# Substitutions in a minibinder against ZipA

The target is cell division protein ZipA from Gammaproteobacteria.

Target sequence: MNSKGTLHFFCGKMAAGKSTKAAEIASEHNAILLSEDEWLKALYADEIKVFDDYLHYSARLKPLLVELVTDMLNRGVSVVMDFPANTLNQRNGFKALFSANNSPHILHYLDVDDELCIHQLKIRSAGLAEGAAFTTEAEFHLVNSYFQPPSEDEGYNMKVYRREST

Starting minibinder: MKLSKEDLLEFAEKAENYLEYFVDSGFPSSIRFRLEDDDGNVFYFSFRQFLKLIKKIKELKKQ

Folding the sequences together gives this model.
Amino acid sequence: MNSKGTLHFFCGKMAAGKSTKAAEIASEHNAILLSEDEWLKALYADEIKVFDDYLHYSARLKPLLVELVTDMLNRGVSVVMDFPANTLNQRNGFKALFSANNSPHILHYLDVDDELCIHQLKIRSAGLAEGAAFTTEAEFHLVNSYFQPPSEDEGYNMKVYRREST
Amino acid sequence: MKLSKEDLLEFAEKAENYLEYFVDSGFPSSIRFRLEDDDGNVFYFSFRQFLKLIKKIKELKKQ
Repeated sequence: MNSKGTLHFFCGKMAAGKSTKAAEIASEHNAILLSEDEWLKALYADEIKVFDDYLHYSARLKPLLVELVTDMLNRGVSVVMDFPANTLNQRNGFKALFSANNSPHILHYLDVDDELCIHQLKIRSAGLAEGAAFTTEAEFHLVNSYFQPPSEDEGYNMKVYRREST
Repeated sequence: MKLSKEDLLEFAEKAENYLEYFVDSGFPSSIRFRLEDDDGNVFYFSFRQFLKLIKKIKELKKQ
């Protein structure tokens, strides 16, 4: 009899610190970290020229990742997925990974105030080439108007990391 | 780039779907957003041009 691994996934606004938290959780739980950006970079860096290419290749990976992650969880291996989960639709895509085999899961919600996210985004953008990052608060608010904060009604086992500007 | 109201409405669904998967400063500066109208005309937008397009679409939807 094998206990199941835990699936960890993450949501939070731009520059909330999702990738840093994912690495931290993977280390703390001795879990395997899977990063969409690293996989796409390793497999398709020369193929992704326009945003549709990203969407195309991300969708192409999905069936294989479902099989791989489900197998890991069934074998008692915990998995941390640094993949998009900022909308209801995106989070629903993670349900298939843990529901069918009754694997435990944790949705990590980085609930960081907009002012802190904007501050961290500006620090990240310092010294970057034009067009590589956001340059205005208006751009941040426009993009994050599409963020759908998770709610208890969604039914996930959620851990909330709240950071306020004061 | 100047687009008609009709062009903006044709692009609305696809353009808003892009934001569902948009990630922050991790994108290469060379990545573009490609939109095609029903006549087969292809338009390429920089990141900032794309955000201006989204803003115009949202303004039209308020009317």

All structures and outcomes here come from comparing predicted complexes, and none has been measured.

## 1. K14R+F33Q

In the starting binder, K14 forms a salt bridge with the target's D52, and F33, on the first strand, rests against target F51. With K14R+F33Q the modelled interface deteriorates sharply, leaving no reliable placement for the binder. Arginine keeps the positive charge, so the lost aromatic ring is a plausible cause, but the two effects cannot be separated.

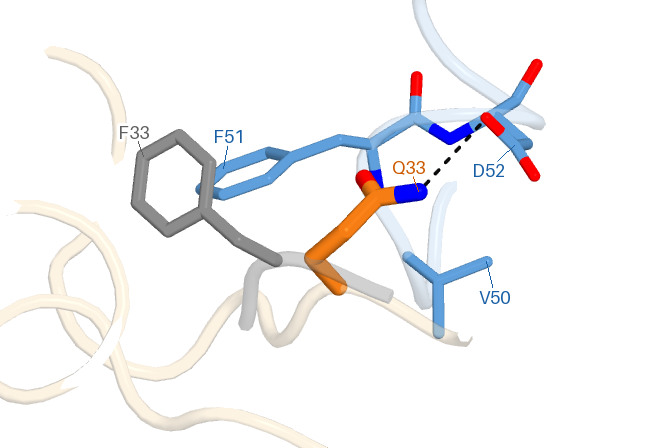
F33Q near target V50, F51 and D52, with the old side chain gray, the new one orange and target residues blue. The close-ups each come from a single predicted structure, whose polar contacts are dashed; the description keeps to bonds found in a majority of the models.

## 2. L19M+G26P

Binder L19, in the first helix, lies against target Y146, while G26, in the second, has no consistent contact. The modelled interface improves, and this variant becomes the best design so far. M19 reaches target V143 as well as Y146, and binder V23 also meets Y146, although R48 loses target T135. P26 makes no lasting contact. Methionine's flexible reach may help, as may proline's stiffening of the backbone.

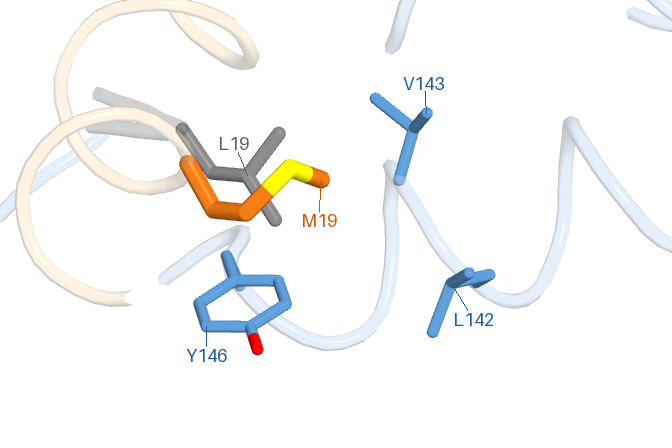
L19M beside target L142, V143 and Y146.

## 3. Y18N+P26K

The binder's Y18 sits against target F51, D52 and L55 and hydrogen-bonds to D52; P26 has no stable partner. Here the modelled interface deteriorates severely, and the binder's position becomes uncertain. Asparagine is probably too short to replace both the ring and its hydroxyl, though removing the proline may contribute.

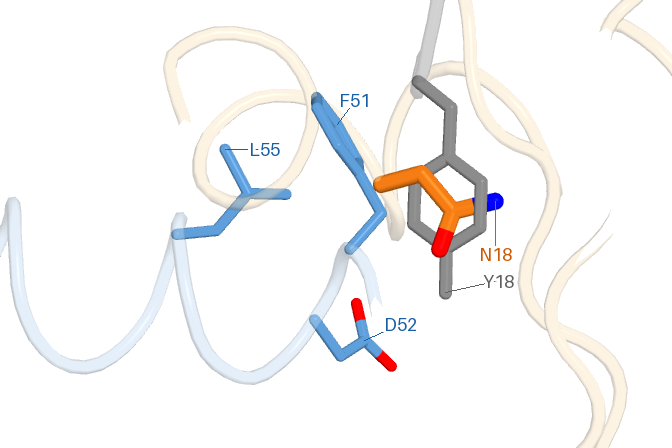
Y18N, overlaid on the earlier pose, with target F51, D52 and L55.

## 4. E16W+D24I

Binder E16 touches and hydrogen-bonds to target Y146. D24, in a binder loop, lies against target P84 and N86, with hydrogen bonds to N86, Q90 and the backbone of A85. The pair makes the modelled interface deteriorate badly, and no dependable pose emerges. Both substitutions trade a hydrogen-bonding carboxylate for hydrophobic bulk, and either could leave polar target groups unsatisfied.

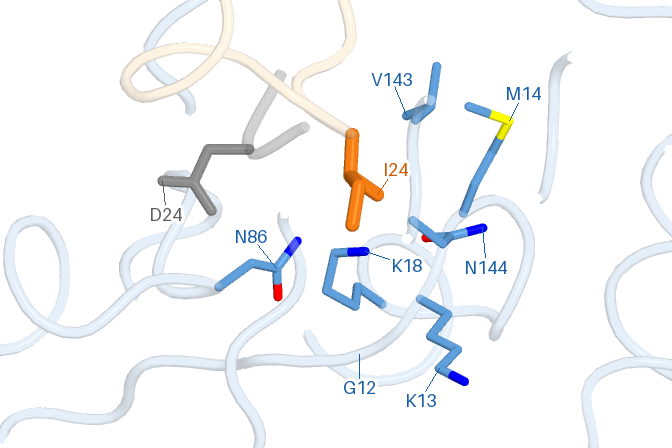
D24I among target residues including K13, M14, K18 and N86.

## 5. Y44L+F47W

On the binder's second strand, Y44 contacts target V50, while F47 in the third helix only grazes target F134, T135 and E139. The modelled interface is essentially unchanged, and neither substitution is kept. W47 settles against F134 and E139, but L44 only brushes V50. A gain from the larger ring may offset a loss from the smaller side chain, or both may matter little.

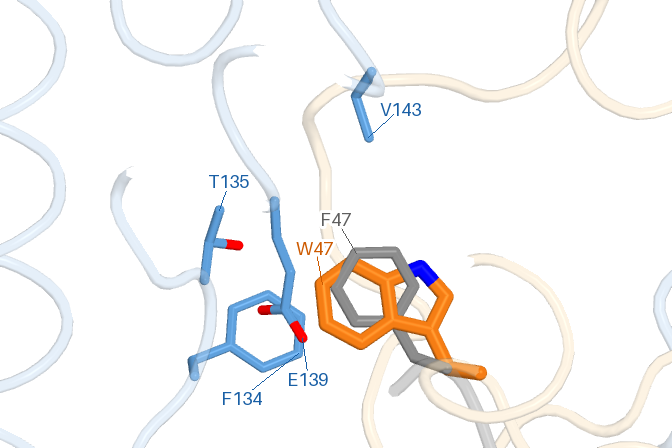
F47W near target F134, T135, E139 and V143.

## 6. M19L+P26H

Binder M19 spans target V143 and Y146, and P26 still lacks a consistent contact. The modelled interface deteriorates. L19 retains only Y146, H26 skims target D37, and binder E16 loses its hold on Y146. The lost V143 contact suggests that methionine fits better than leucine, but the proline disappears in the same variant and could be as important.

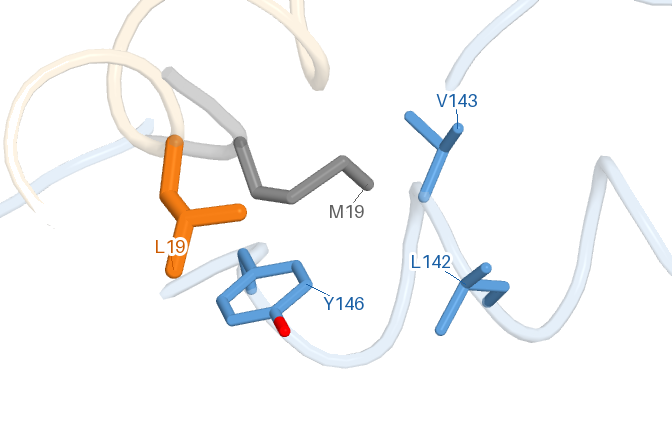
M19L beside target L142, V143 and Y146.

## 7. P28Q

P28, in the binder's second helix, makes no persistent contact with the target. With glutamine there, the modelled interface improves, giving a new best design so far. Q28 lies against target F51 and Y54 and hydrogen-bonds to Y54. Nearby, binder S25 gains a hydrogen bond to target D37, and F27 gains target K41 and I48, while V23 leaves Y146 and F147. Glutamine offers reach and a polar tip, and removing this proline may also let the short helix seat better.

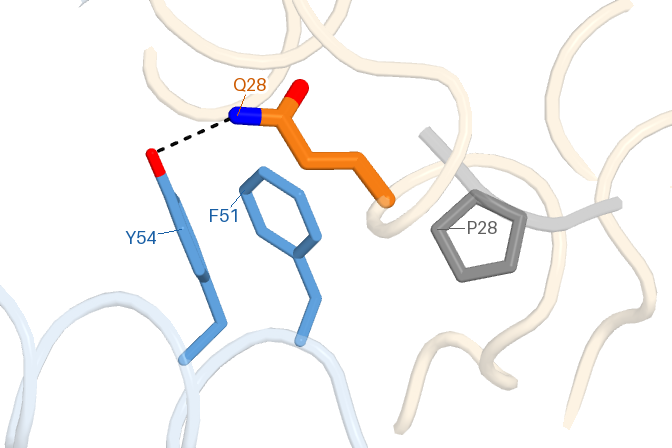
P28Q with target F51 and Y54, the earlier binder overlaid on the new pose.

## 8. F27H+K58H

Binder F27 nestles among target D37, K41, I48 and Y54, and K58, in the third helix, leans on target L142. The modelled interface deteriorates drastically, with no trustworthy binding position. Histidine is more polar than phenylalanine and lacks lysine's long aliphatic stem, so either site may lose nonpolar contact.

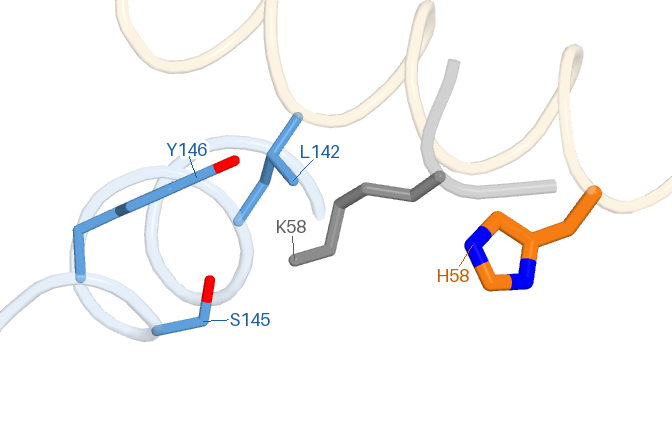
K58H, overlaid on the earlier pose, near target L142, S145 and Y146.

## 9. Y18F

The binder's Y18 touches target F51, D52 and L55 and hydrogen-bonds to D52. Y18F removes only its hydroxyl. The modelled interface deteriorates sharply, and the binder can no longer be placed with confidence. Because the ring remains and nothing else is substituted, the hydrogen bond to D52 is the likely missing anchor. Its loss could also explain the outcome of Y18N+P26K.

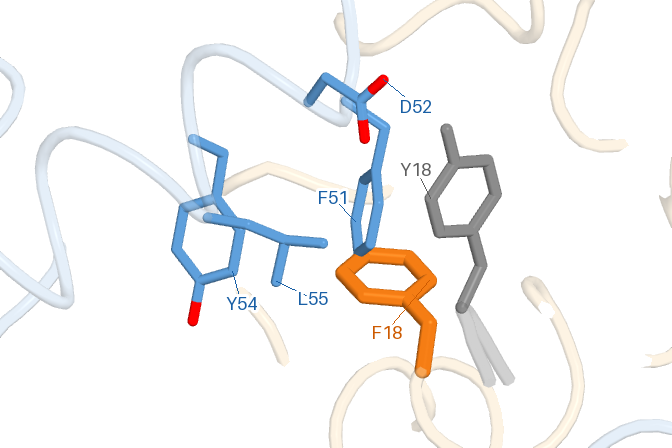
Y18F, overlaid on the earlier pose, with target F51, D52, Y54 and L55.

## 10. N17F+Y21N

In the binder's first helix, N17 has no regular partner, and Y21 lies against target F51 and L55. The modelled interface improves, so both substitutions are carried forward. F17 now covers L55, and the smaller N21 still touches F51 and L55. Binder V23 gains target Y54 and K58 hydrogen-bonds to target Y146, although Q28 loses its hydrogen bond to Y54. Moving the aromatic bulk one helical turn may suit this hydrophobic patch, but neither substitution is tested alone.

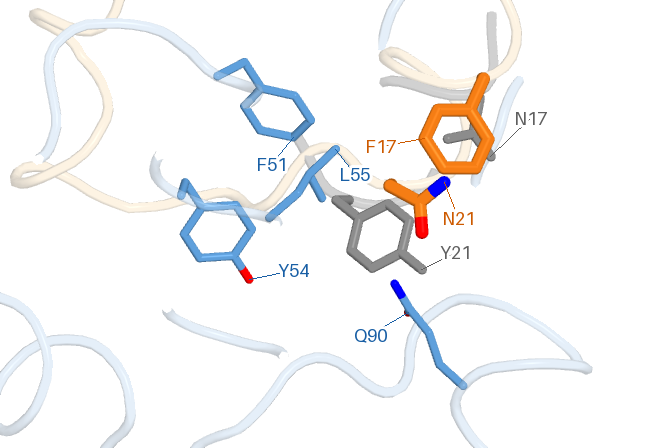
N17F+Y21N near target F51, Y54, L55 and Q90.

## 11. M19Y

Binder M19 rests against target V143 and Y146. Tyrosine in its place makes the modelled interface deteriorate severely, and no credible pose remains. Since leucine and methionine both allow a pose, the site probably accepts an aliphatic chain but cannot accommodate a large, rigid ring with a polar tip.

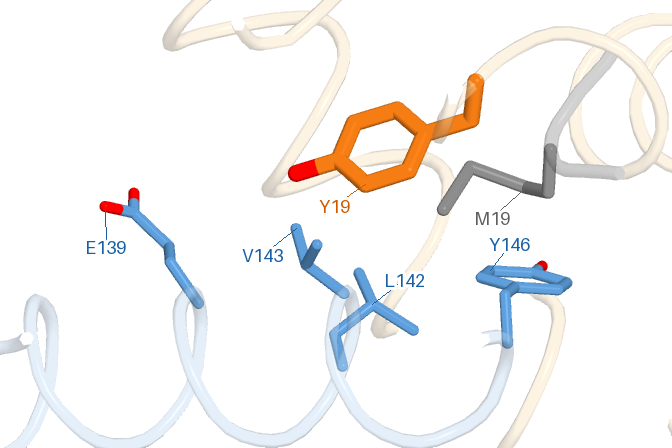
M19Y beside target E139, L142, V143 and Y146.

## 12. Y18L+R48M

Binder Y18 contacts target F51 and L55 and hydrogen-bonds to D52. R48, in the third helix, forms a salt bridge with target E139 and a hydrogen bond to the backbone of A133. The result is a modelled interface that deteriorates greatly. L18 keeps only F51, while M48 lies against target F134, E139 and L142 without those polar bonds. Added nonpolar contact evidently does not compensate. Losing the Y18 hydroxyl could suffice, so the role of R48 remains uncertain.

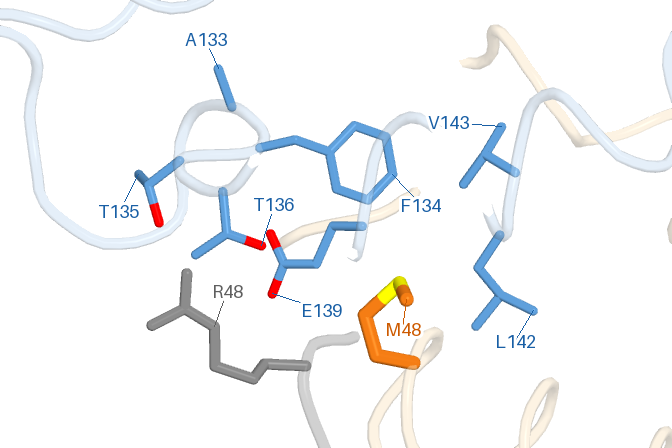
R48M among target residues including A133, F134, T135, E139 and L142.

## 13. F33Y+D37N

Both positions lie on the binder's first strand: F33 touches target F51, and the binder's own D37 has no consistent contact. The modelled interface improves, and this variant is now the best design so far. Y33 keeps F51, and N37 gains no partner. Elsewhere, binder M19 adds target L142, and S25 and F27 meet target Y54, while Y18 leaves L55. The contacts at the substituted positions do not explain the gain; a small change in seating may.

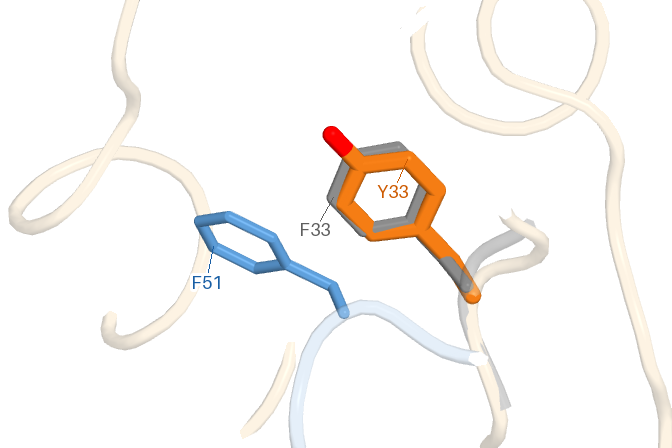
F33Y against target F51.

## 14. M19L+F27R

Binder M19 now contacts target L142, V143 and Y146, and F27 sits among target L40, K41, I48 and Y54. With these substitutions the modelled interface deteriorates. L19 holds only L142, while R27 trades the ring's contacts for a salt bridge with target D37. The new charge pair apparently cannot repay the packing lost at the two sites. Leucine again misses V143, though again alongside another substitution.

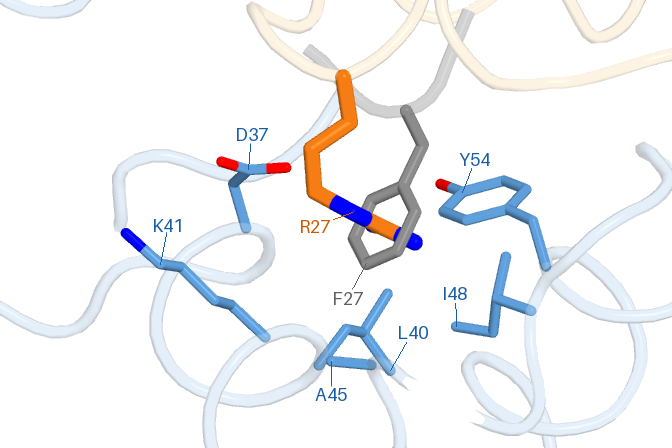
F27R near target D37, L40, K41, I48 and Y54.

## 15. E20K+F22W

The binder's E20 lies against target Y146, and its loop residue F22 against target M14 and V143. The modelled interface holds about level, so the best design so far stays in place. K20 and W22 keep the same partners; binder K55 gains target L142, and S29 loses target A132. Position 20 may touch Y146 through its aliphatic stem regardless of charge, and position 22 seems to have room for a larger ring.

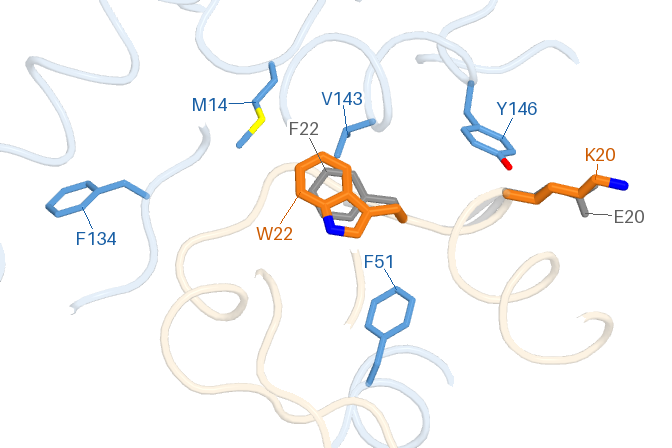
E20K+F22W with target M14, F51, F134, V143 and Y146.

## 16. F22H

Binder F22 bridges target M14 and V143. On changing it to histidine, the modelled interface deteriorates. H22 retains V143 but loses M14, and binder S25 and S29 lose target Y54 and A132, respectively. Given the tolerance for tryptophan, this site probably needs a sizeable hydrophobic ring, and histidine is too small or too polar.

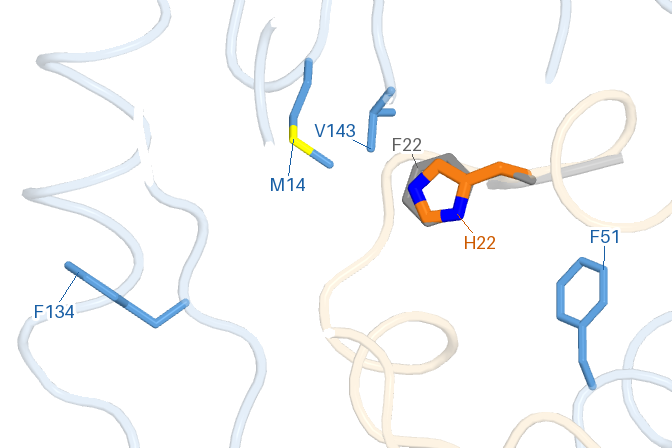
F22H near target M14, F51, F134 and V143.

## 17. K14F

K14 of the binder forms a salt bridge with target D52. The modelled interface deteriorates steeply with K14F. The pose shifts: F14 meets target F51, binder Y18 loses its contact and hydrogen bond with D52, and F17 leaves target L55. K14 and Y18, a helical turn apart, probably grip D52 together and set the position of the first helix, which an extra hydrophobic contact cannot do.

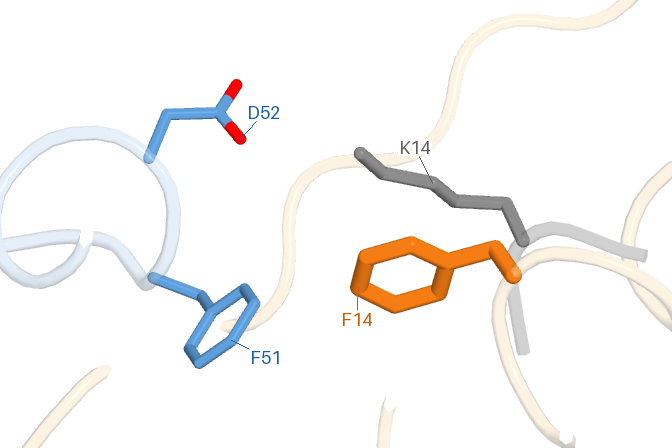
K14F beside target F51 and D52.

## 18. I31A

I31, in the loop before the binder's first strand, lies along target I48, K49, V50 and F51. Shortening it makes the modelled interface deteriorate. A31 reaches only V50 and F51, and more distant contacts rearrange, with binder F17 losing target L55 and M19 losing L142. Isoleucine's branched bulk likely fills space along this target loop that a methyl group leaves empty.

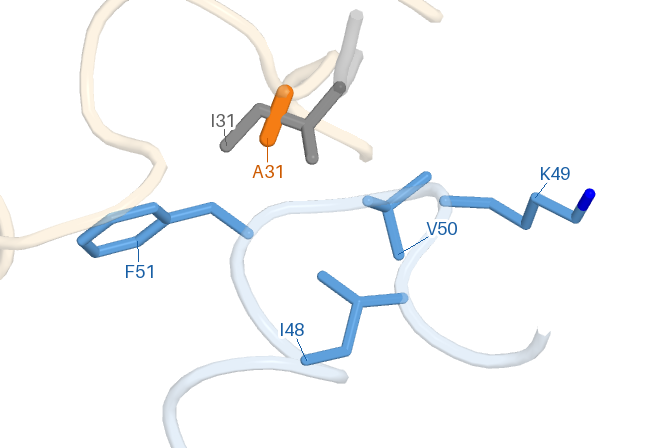
I31A along target I48, K49, V50 and F51.

## What the predictions favor against ZipA

The best design overall comes from variant 13 and carries N17F+L19M+Y21N+G26P+P28Q+F33Y+D37N. Its interface is confidently predicted and improves greatly on the starting model.

Final minibinder: MKLSKEDLLEFAEKAEFYMENFVDSPFQSSIRYRLENDDGNVFYFSFRQFLKLIKKIKELKKQ

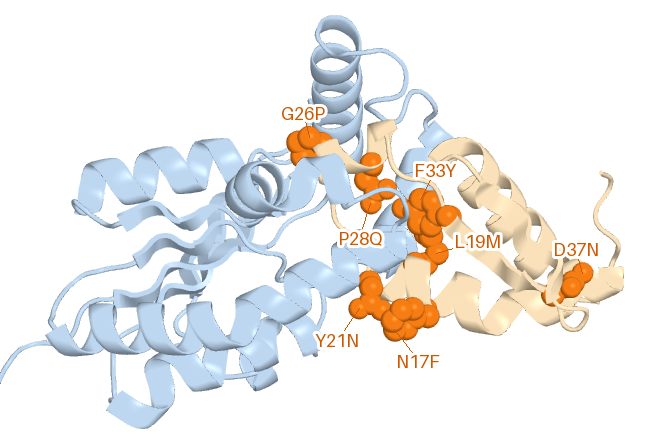
The final complex, with the target pale blue, the binder pale orange and side chains that differ from the start as orange spheres.

The predictions favor a polar anchor on target D52, supplied by the positive charge of binder K14 and the hydroxyl of Y18. Beside it, target I48 to F51, Y54 and L55 take hydrophobic cover from binder F17, F27, I31 and Y33, with backbone hydrogen bonds from R32. Position 31 needs more bulk than alanine, and glutamine is preferred to proline at 28, even though Q28 has no steady contact in the final model.

Across target M14, L142, V143 and Y146, the models favor a flexible aliphatic chain such as methionine at binder position 19 and a large hydrophobic ring at 22, supported by L51, I54 and K58. Binder E16 hydrogen-bonds to target Y146, while D24 and R48 form salt bridges with target R124 and E139. These seem worth retaining, as do P26 and F27, though all were replaced only in pairs. Binder positions 20, 44 and 47 appear more tolerant, also on paired evidence.

The clearest changes to avoid are removing the charge at binder position 14 or the hydroxyl at 18, placing tyrosine at 19 or histidine at 22, and trimming 31 to alanine.